# Designing a nanobody against an ArsC family regulator

An arginine, with its long stem and positively charged tip, is the landmark of this site on a bacterial ArsC family transcriptional regulator. The binder is a 112-residue nanobody. All structures and outcomes here are computed, so even believable effects on binding remain unmeasured predictions.

Target sequence: MNIQIIGTKKCKDTQKVERFFKDRSIKYHFADLKERGISVGELNKISSGRDPEDLINKNSVTFKKKNFIYMDYNPLEEILEHPDLLVTPIIRSGNRVIIGFDQKAIKSLIEE

Starting nanobody: EVQLVESGGGLVQAGGSLRLSCVASGIILGLHSMAWYRQPPGNERDWVATIEGGRTKYADSVKGRFTVSRDNAKNTLYLQMNSLEPEDTATYYCWDFFDIIWGQGTLVTVSS

Structure prediction before any mutation:
Amino acid sequence: MNIQIIGTKKCKDTQKVERFFKDRSIKYHFADLKERGISVGELNKISSGRDPEDLINKNSVTFKKKNFIYMDYNPLEEILEHPDLLVTPIIRSGNRVIIGFDQKAIKSLIEE
Amino acid sequence: EVQLVESGGGLVQAGGSLRLSCVASGIILGLHSMAWYRQPPGNERDWVATIEGGRTKYADSVKGRFTVSRDNAKNTLYLQMNSLEPEDTATYYCWDFFDIIWGQGTLVTVSS
């Protein structure tokens, strides 16, 4: 089972997910948004079947600076340009995508 | 079933060049976002380069020395590595962002 965590080292919920897997000796790949951002392929898979607005971290510096609340914008294009807009953590395995530290969803993922 | 098979690794002296290949099956490689990662001995896997569509990205440590490309007719991803340094010694992995799939890896050893 291949598990990917997308996040940042300073995100507390990302840290909680990493601890959850480490405590259970579950291997995962950590993708640091600050080091490489997000790929088009990752974002397409993450956004499938979702409202793209749900992927926007409205507490991010970029969200506030661009005043998106007052303008039309394309969330996916903006996330590609400014990765700090992406909510974290995101957990991917196969076709499954979990947003945030959702312990019930994460437990369901590893029980399969 | 998706499979990625890396090849082209070996022993090379500093300043030399190698070209790595990753042959894909079970996908049309040209429609996917793909990357190279490397794992130095005793370390975590580090992102090296991404290719998606006509766009490429590189880690700062390899810019100007490494080139990622692909041949869609052969369903093959390449990494051309020039001006190799001992710090480039690692197992190199092909990665598919869509399917969260690693290859088996190919070892590159750069001697001084």
């Amino acid at each position: 089972m291949n598990i990917q965590i997308i996040g940042t080292k300073k995100c507390k919920d990302t840290q909680k997910v990493e601890r959850f897997f480490k405590d259970r000796s579950i291997k995962y790949h950590f993708a640091d948004l600050k080091e490489r951002g997000i790929s088009v392929g990752e974002l397409n898979k993450i956004s499938s079947g979702r409202d793209p607005e749900d992927l926007i971290n409205k507490n991010s510096v970029t969200f506030k600076k661009k005043n998106f609340i007052y303008m039309d914008y394309n969330p996916l294009e903006e996330i590609l340009e400014h990765p700090d807009l992406l909510v974290t953590p995101i957990i991917r395995s196969g076709n499954r995508v979990i947003i945030g530290f959702d312990q019930k969803a994460i437990k369901s993922l590893i029980e399969e | 079933e998706v499979q990625l098979v890396e090849s082209g690794g070996g022993l090379v002296q500093a300043g030399g060049s190698l070209r790595l290949s990753c042959v894909a099956s079970g996908i049309i490689l040209g429609l996917h976002s793909m990357a190279w990662y490397r794992q130095p001995p005793g370390n975590e896997r580090d992102w090296v380069a991404t290719i998606e569509g006509g766009r490429t990205k590189y880690a700062d440590s390899v810019k100007g020395r490494f080139t990622v490309s692909r041949d869609n007719a052969k369903n093959t991803l390449y990494l051309q590595m020039n001006s190799l340094e001992p710090e480039d010694t690692a197992t190199y992995y092909c990665w598919d962002f869509f399917d969260i799939i690693w290859g088996q890896g190919t070892l590159v050893t750069v001697s001084s």

Numbering is sequential along each chain and follows no antibody scheme. The arginine is target R36, in a helical region that includes V40, G41, E42 and K45, while target H29 and R92 lie on strands. Each round makes one substitution in the parent sequence, meaning the best nanobody so far.

## Round 1: I101->D

In the binder's CDR3 loop, I101 only grazes target N2. What does aspartate do here?

Computed binding goes down, and the variant has no reliable placement on the target. So faint a contact hardly explains this; the charge may disturb the loop. I101 stays.

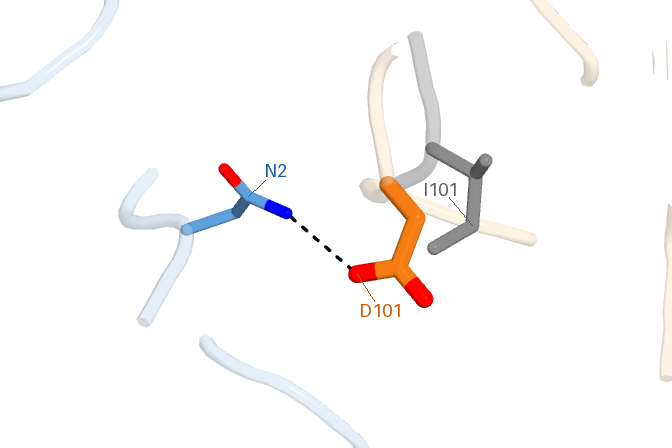
I101->D beside target N2, with the old side chain gray, the new one orange and target residues blue. These views use one predicted model apiece and draw its polar contacts as dashes; a bond that most other predictions lack is treated as absent in the text.

## Round 2: F97->L

CDR3 residue F97 rests against target R36, S39 and E42, and its backbone hydrogen-bonds to R92. How does leucine compare?

Computed binding goes up sharply, and L97 enters the parent sequence. It keeps these contacts except the one with S39. Elsewhere, binder W47, W95 and I100 gain packing against target E35, H29 and Q4, respectively, while I100 stops packing against N2 and W102 leaves H29. A smaller nonpolar side chain may let the whole face settle more comfortably.

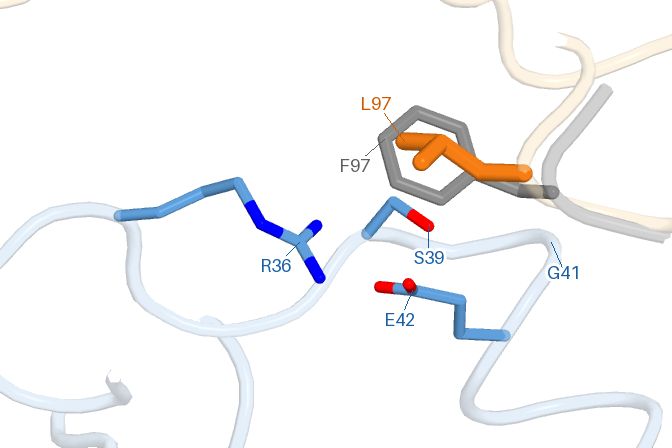
F97->L with target R36, S39, G41 and E42.

## Round 3: E52->I

In CDR2, E52 lies against target S39 and V40 and hydrogen-bonds to the backbone of V40 and G41. What follows from substituting isoleucine?

The change is predicted to be severely damaging, leaving no dependable pose. Isoleucine cannot accept hydrogen bonds from backbone NH groups, as glutamate probably does here. E52 is retained.

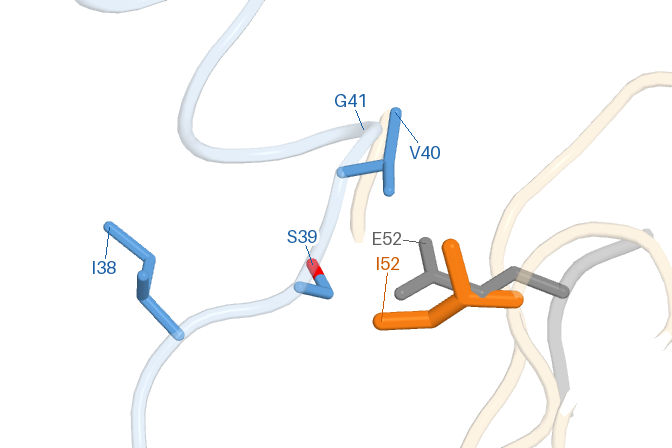
E52->I overlaid on the parent's pose, with target S39, V40 and G41.

## Round 4: E52->A

How does alanine fare in place of the same glutamate, which meets target S39, V40 and G41?

Computed binding goes down steeply, again without a trustworthy pose, so E52 stays. Both a bulky and a small nonpolar residue fare badly, which points to the missing carboxylate more than to crowding.

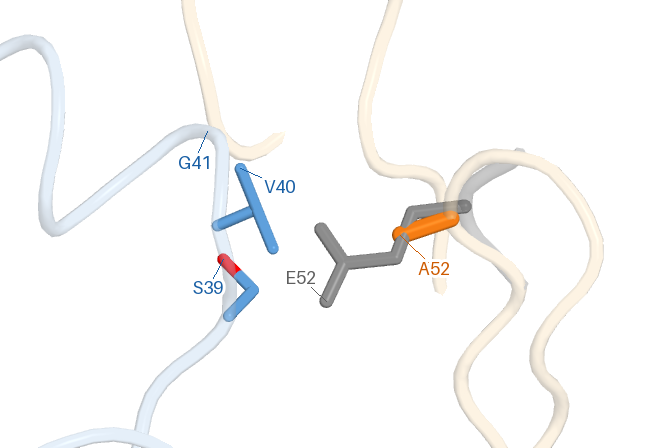
E52->A overlaid on the parent's pose, with target S39, V40 and G41.

## Round 5: S33->N

CDR1 residue S33 hydrogen-bonds to the backbone of target G41. What is the effect of asparagine?

It is predicted to destabilize the complex greatly. N33 touches and hydrogen-bonds to target S39 instead, and binder I100 regains packing against N2. The new contacts apparently cannot replace serine's close approach to G41, and S33 remains.

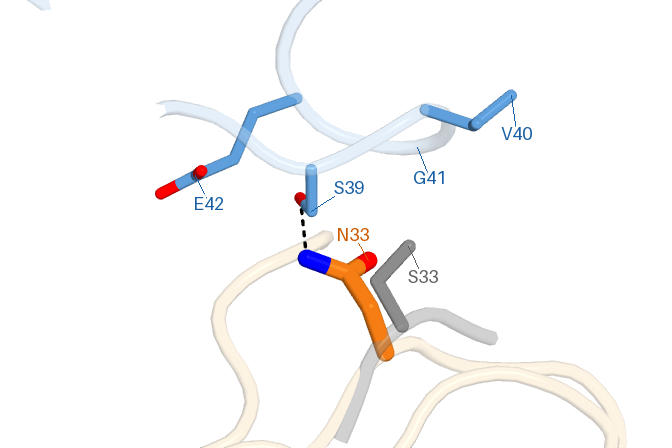
S33->N with target S39, V40, G41 and E42.

## Round 6: D99->I

D99, in CDR3, has no persistent contact with the target. Does a switch to isoleucine matter?

Computed binding goes down. I99 makes no lasting contact either, so direct interactions offer no explanation. Aspartate may support the loop's shape or attract nearby target K45, and it is kept.

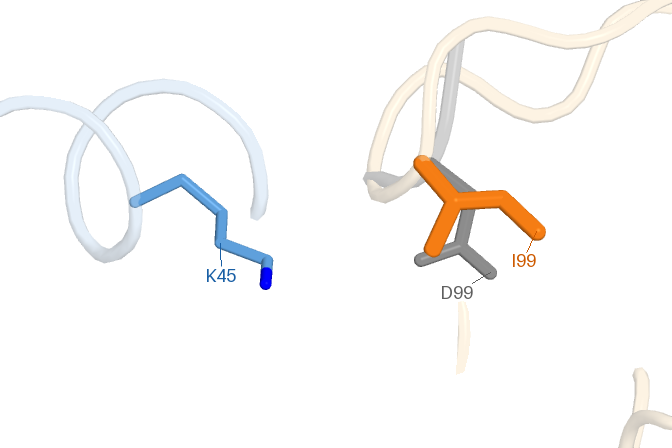
D99->I near target K45.

## Round 7: I100->V

CDR3 residue I100 sits against target Q4, R92 and S93, with a backbone hydrogen bond to N2. What happens with valine, one carbon smaller?

The substitution is predicted to be tolerated, with no clear gain, so the parent sequence keeps I100. V100 preserves the hydrogen bond and packs against N2 and R92. Either branched nonpolar residue seems to suit this spot.

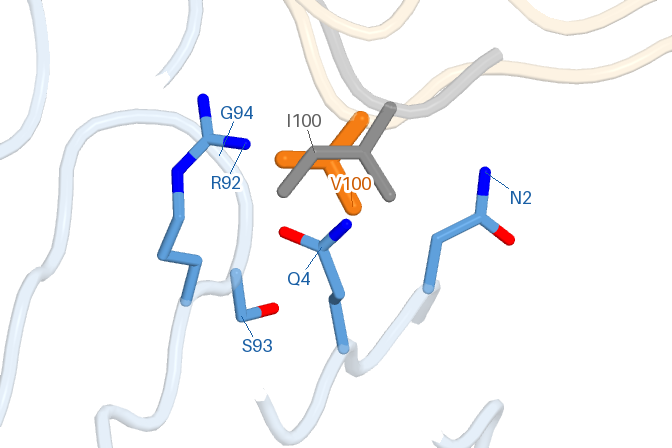
I100->V with target N2, Q4, R92, S93 and G94.

## Round 8: W95->H

W95, at the base of CDR3, leans on target H29. How does histidine's smaller ring perform?

Computed binding holds about level, and W95 stays. H95 has no regular target contact, but binder W102 shifts from N2 to H29. Binder D99 also forms a salt bridge with target K45, while L97 loses its packing against R36. These gains and losses plausibly cancel.

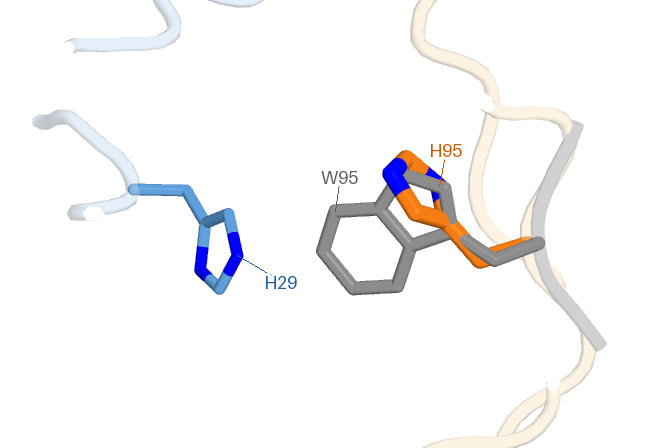
W95->H beside target H29.

## Round 9: D99->H

Binder D99 still lacks a stable target contact in the parent sequence. What does histidine bring?

This substitution is predicted to be damaging, and D99 is retained. H99 finds no steady partner, and binder L97 slips off target R36. Both replacements at 99 remove a negative charge, consistent with an attraction to K45, though an effect on loop shape also fits.

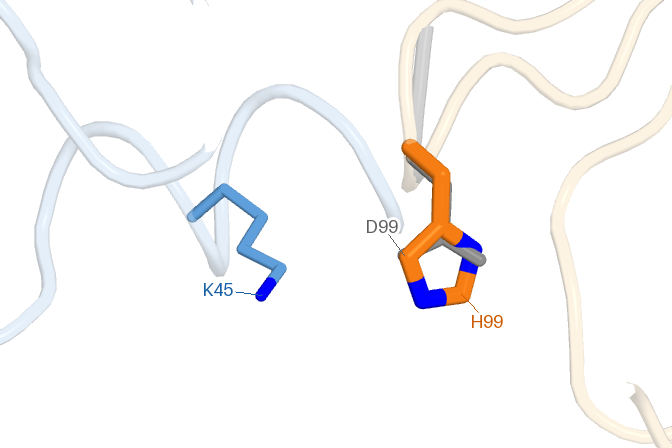
D99->H near target K45.

## Round 10: K57->M

K57, in CDR2, hydrogen-bonds to the backbone of target R36. What comes of using methionine, similar in length but uncharged?

Computed binding is essentially unchanged, so K57 stays. M57 merely brushes R36. The hydrogen bond may be worth little, or removing a positive charge near the arginine may offset its loss.

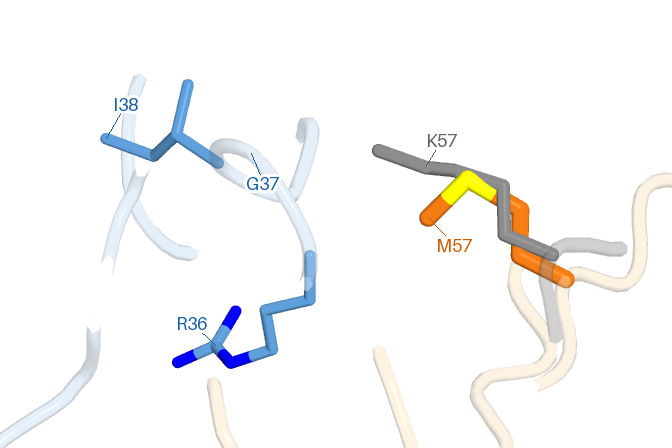
K57->M with target R36, G37 and I38.

## Round 11: I100->E

Binder I100 touches target N2, Q4, R92 and S93. How does glutamate behave beside that arginine?

It is predicted to destabilize the complex severely, and no convincing pose emerges. Given the valine result, this position probably needs nonpolar packing that a nearby opposite charge cannot replace. I100 remains.

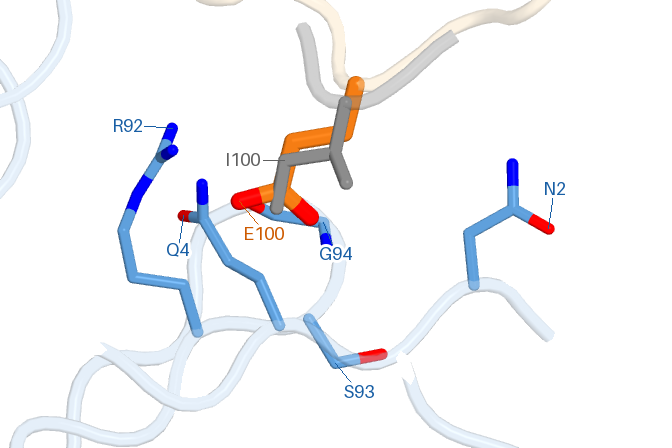
I100->E overlaid on the parent's pose, with target N2, Q4, R92 and S93.

## Round 12: S33->R

Binder S33 bonds to the backbone of target G41, next to the acidic E42. What does arginine do there?

Computed binding goes far down, and the pose becomes uncertain. Like asparagine, arginine is probably too large for a position so close to the target backbone. The serine is kept.

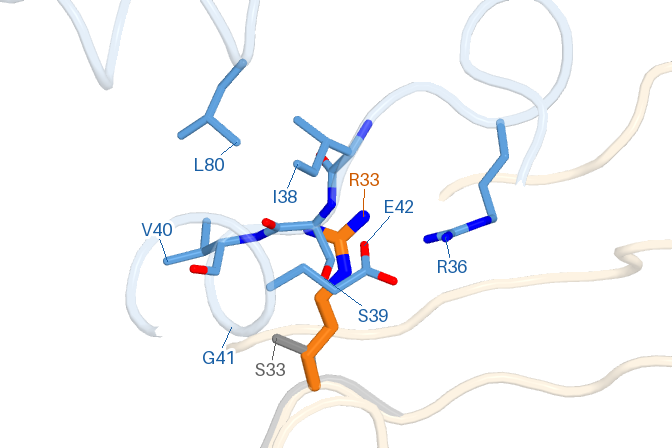
S33->R overlaid on the parent's pose, with target R36, S39, G41 and E42.

## Round 13: T50->K

CDR2 residue T50 makes only glancing contact with target R36. What changes with lysine?

The substitution is predicted to be highly damaging, with no well-defined pose. A long, positive side chain could crowd R36 and repel it, so even a light contact may restrict what fits. T50 stays.

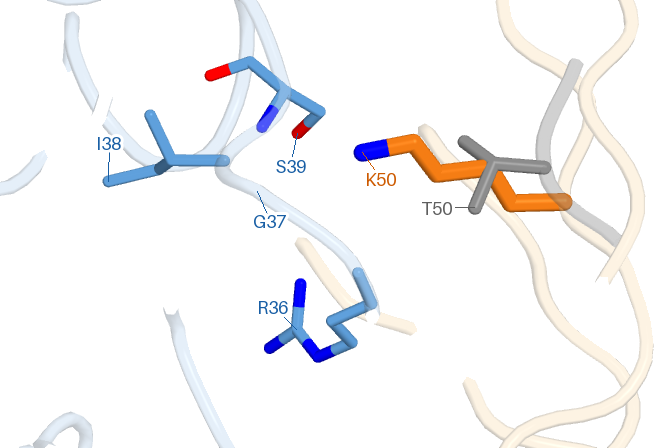
T50->K with target R36, G37, I38 and S39.

## Round 14: L97->R

Binder L97 nestles against target R36 and E42, its backbone bonded to R92. How does arginine fare among these charges?

Computed binding goes down heavily, and the variant cannot be placed with confidence. Any attraction to E42 is probably outweighed by extra length and a positive charge near two target arginines. L97 is retained.

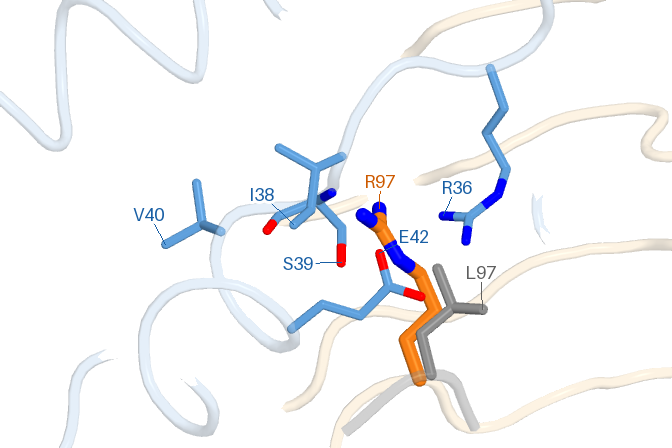
L97->R overlaid on the parent's pose, with target R36, S39 and E42.

## Round 15: S33->K

What happens when lysine replaces binder S33, the hydrogen-bond partner of target G41?

Lysine is predicted to destabilize the complex strongly, leaving no reliable pose, and S33 stays. All three replacements are larger than serine, and one is neutral, so size is a likelier shared cause than charge.

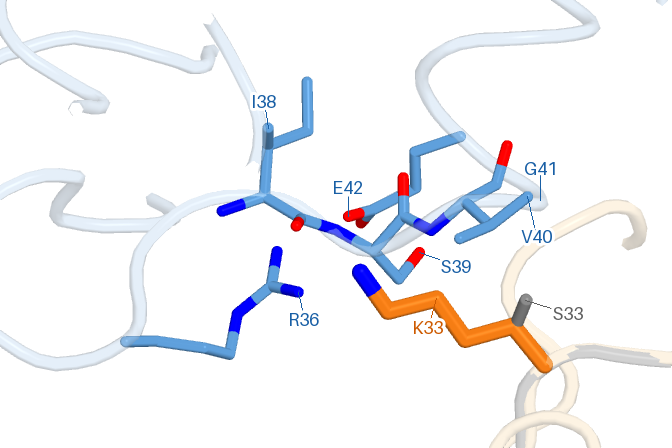
S33->K overlaid on the parent's pose, with target R36, S39, G41 and E42.

## Round 16: L97->G

The side chain of binder L97 meets target R36 and E42. What results when glycine removes it?

A severely damaging effect is predicted, with no credible pose, so L97 remains. Glycine presumably leaves a gap and loosens the loop. Together, the variants at 97 suggest a need for moderate nonpolar bulk.

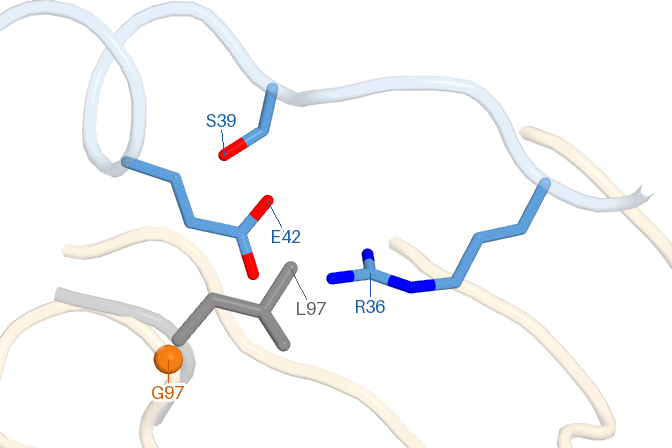
L97->G with target R36, S39 and E42.

## Round 17: F98->Q

In CDR3, F98 lies against target G41 and K45, and its backbone hydrogen-bonds to R92. What does glutamine do in its place?

The substitution is predicted to be advantageous, and Q98 joins the parent sequence. It keeps the G41 contact and the R92 bond but no longer packs against K45. No new contact explains the gain; a flexible polar side chain may simply suit these charged surroundings better than an aromatic ring.

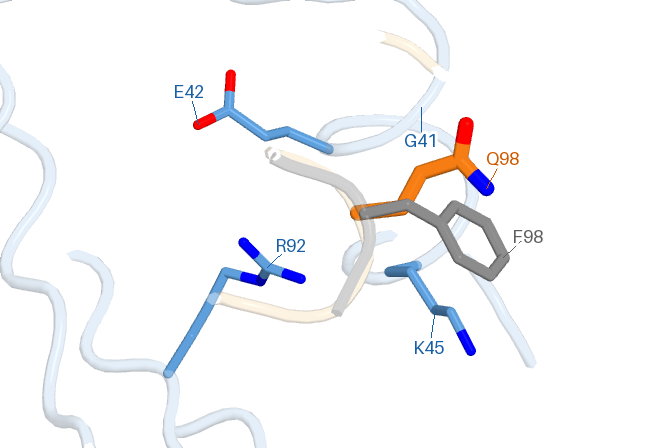
F98->Q with target G41, E42, K45 and R92.

## The resulting nanobody

The best design carries F97->L and F98->Q. Its computed binding is far above that of the starting nanobody, and its interface is predicted with confidence.

Final sequence: EVQLVESGGGLVQAGGSLRLSCVASGIILGLHSMAWYRQPPGNERDWVATIEGGRTKYADSVKGRFTVSRDNAKNTLYLQMNSLEPEDTATYYCWDLQDIIWGQGTLVTVSS

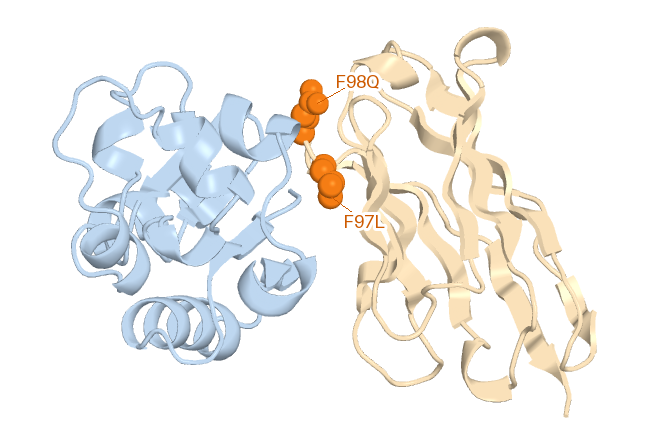
The whole final complex, with the target pale blue, the binder pale orange and the side chains changed by F97->L and F98->Q as orange spheres.

## What this target wants from a binder

At the target's S39 to G41 stretch, the predictions favor a small serine at binder position 33 and glutamate at 52, both hydrogen-bonding to target backbone. In CDR3 they favor leucine at 97 against target R36 and E42, glutamine over phenylalanine at 98, and isoleucine or valine at 100. The backbone of these three residues bonds to target R92 or N2. Aspartate is preferred at 99 despite having no steady contact.

Binder framework residues Y37, W47 and W102 complete the modelled interface, meeting target H29, R36, E35 and N2, but their alternatives are untested. Positions 57 and 95 accept methionine and histidine, respectively, with little predicted effect.

The predictions argue against larger side chains at 33, nonpolar ones at 52, positive charge near target R36 at 50 or 97, glycine at 97, and acidic residues at 100 or 101.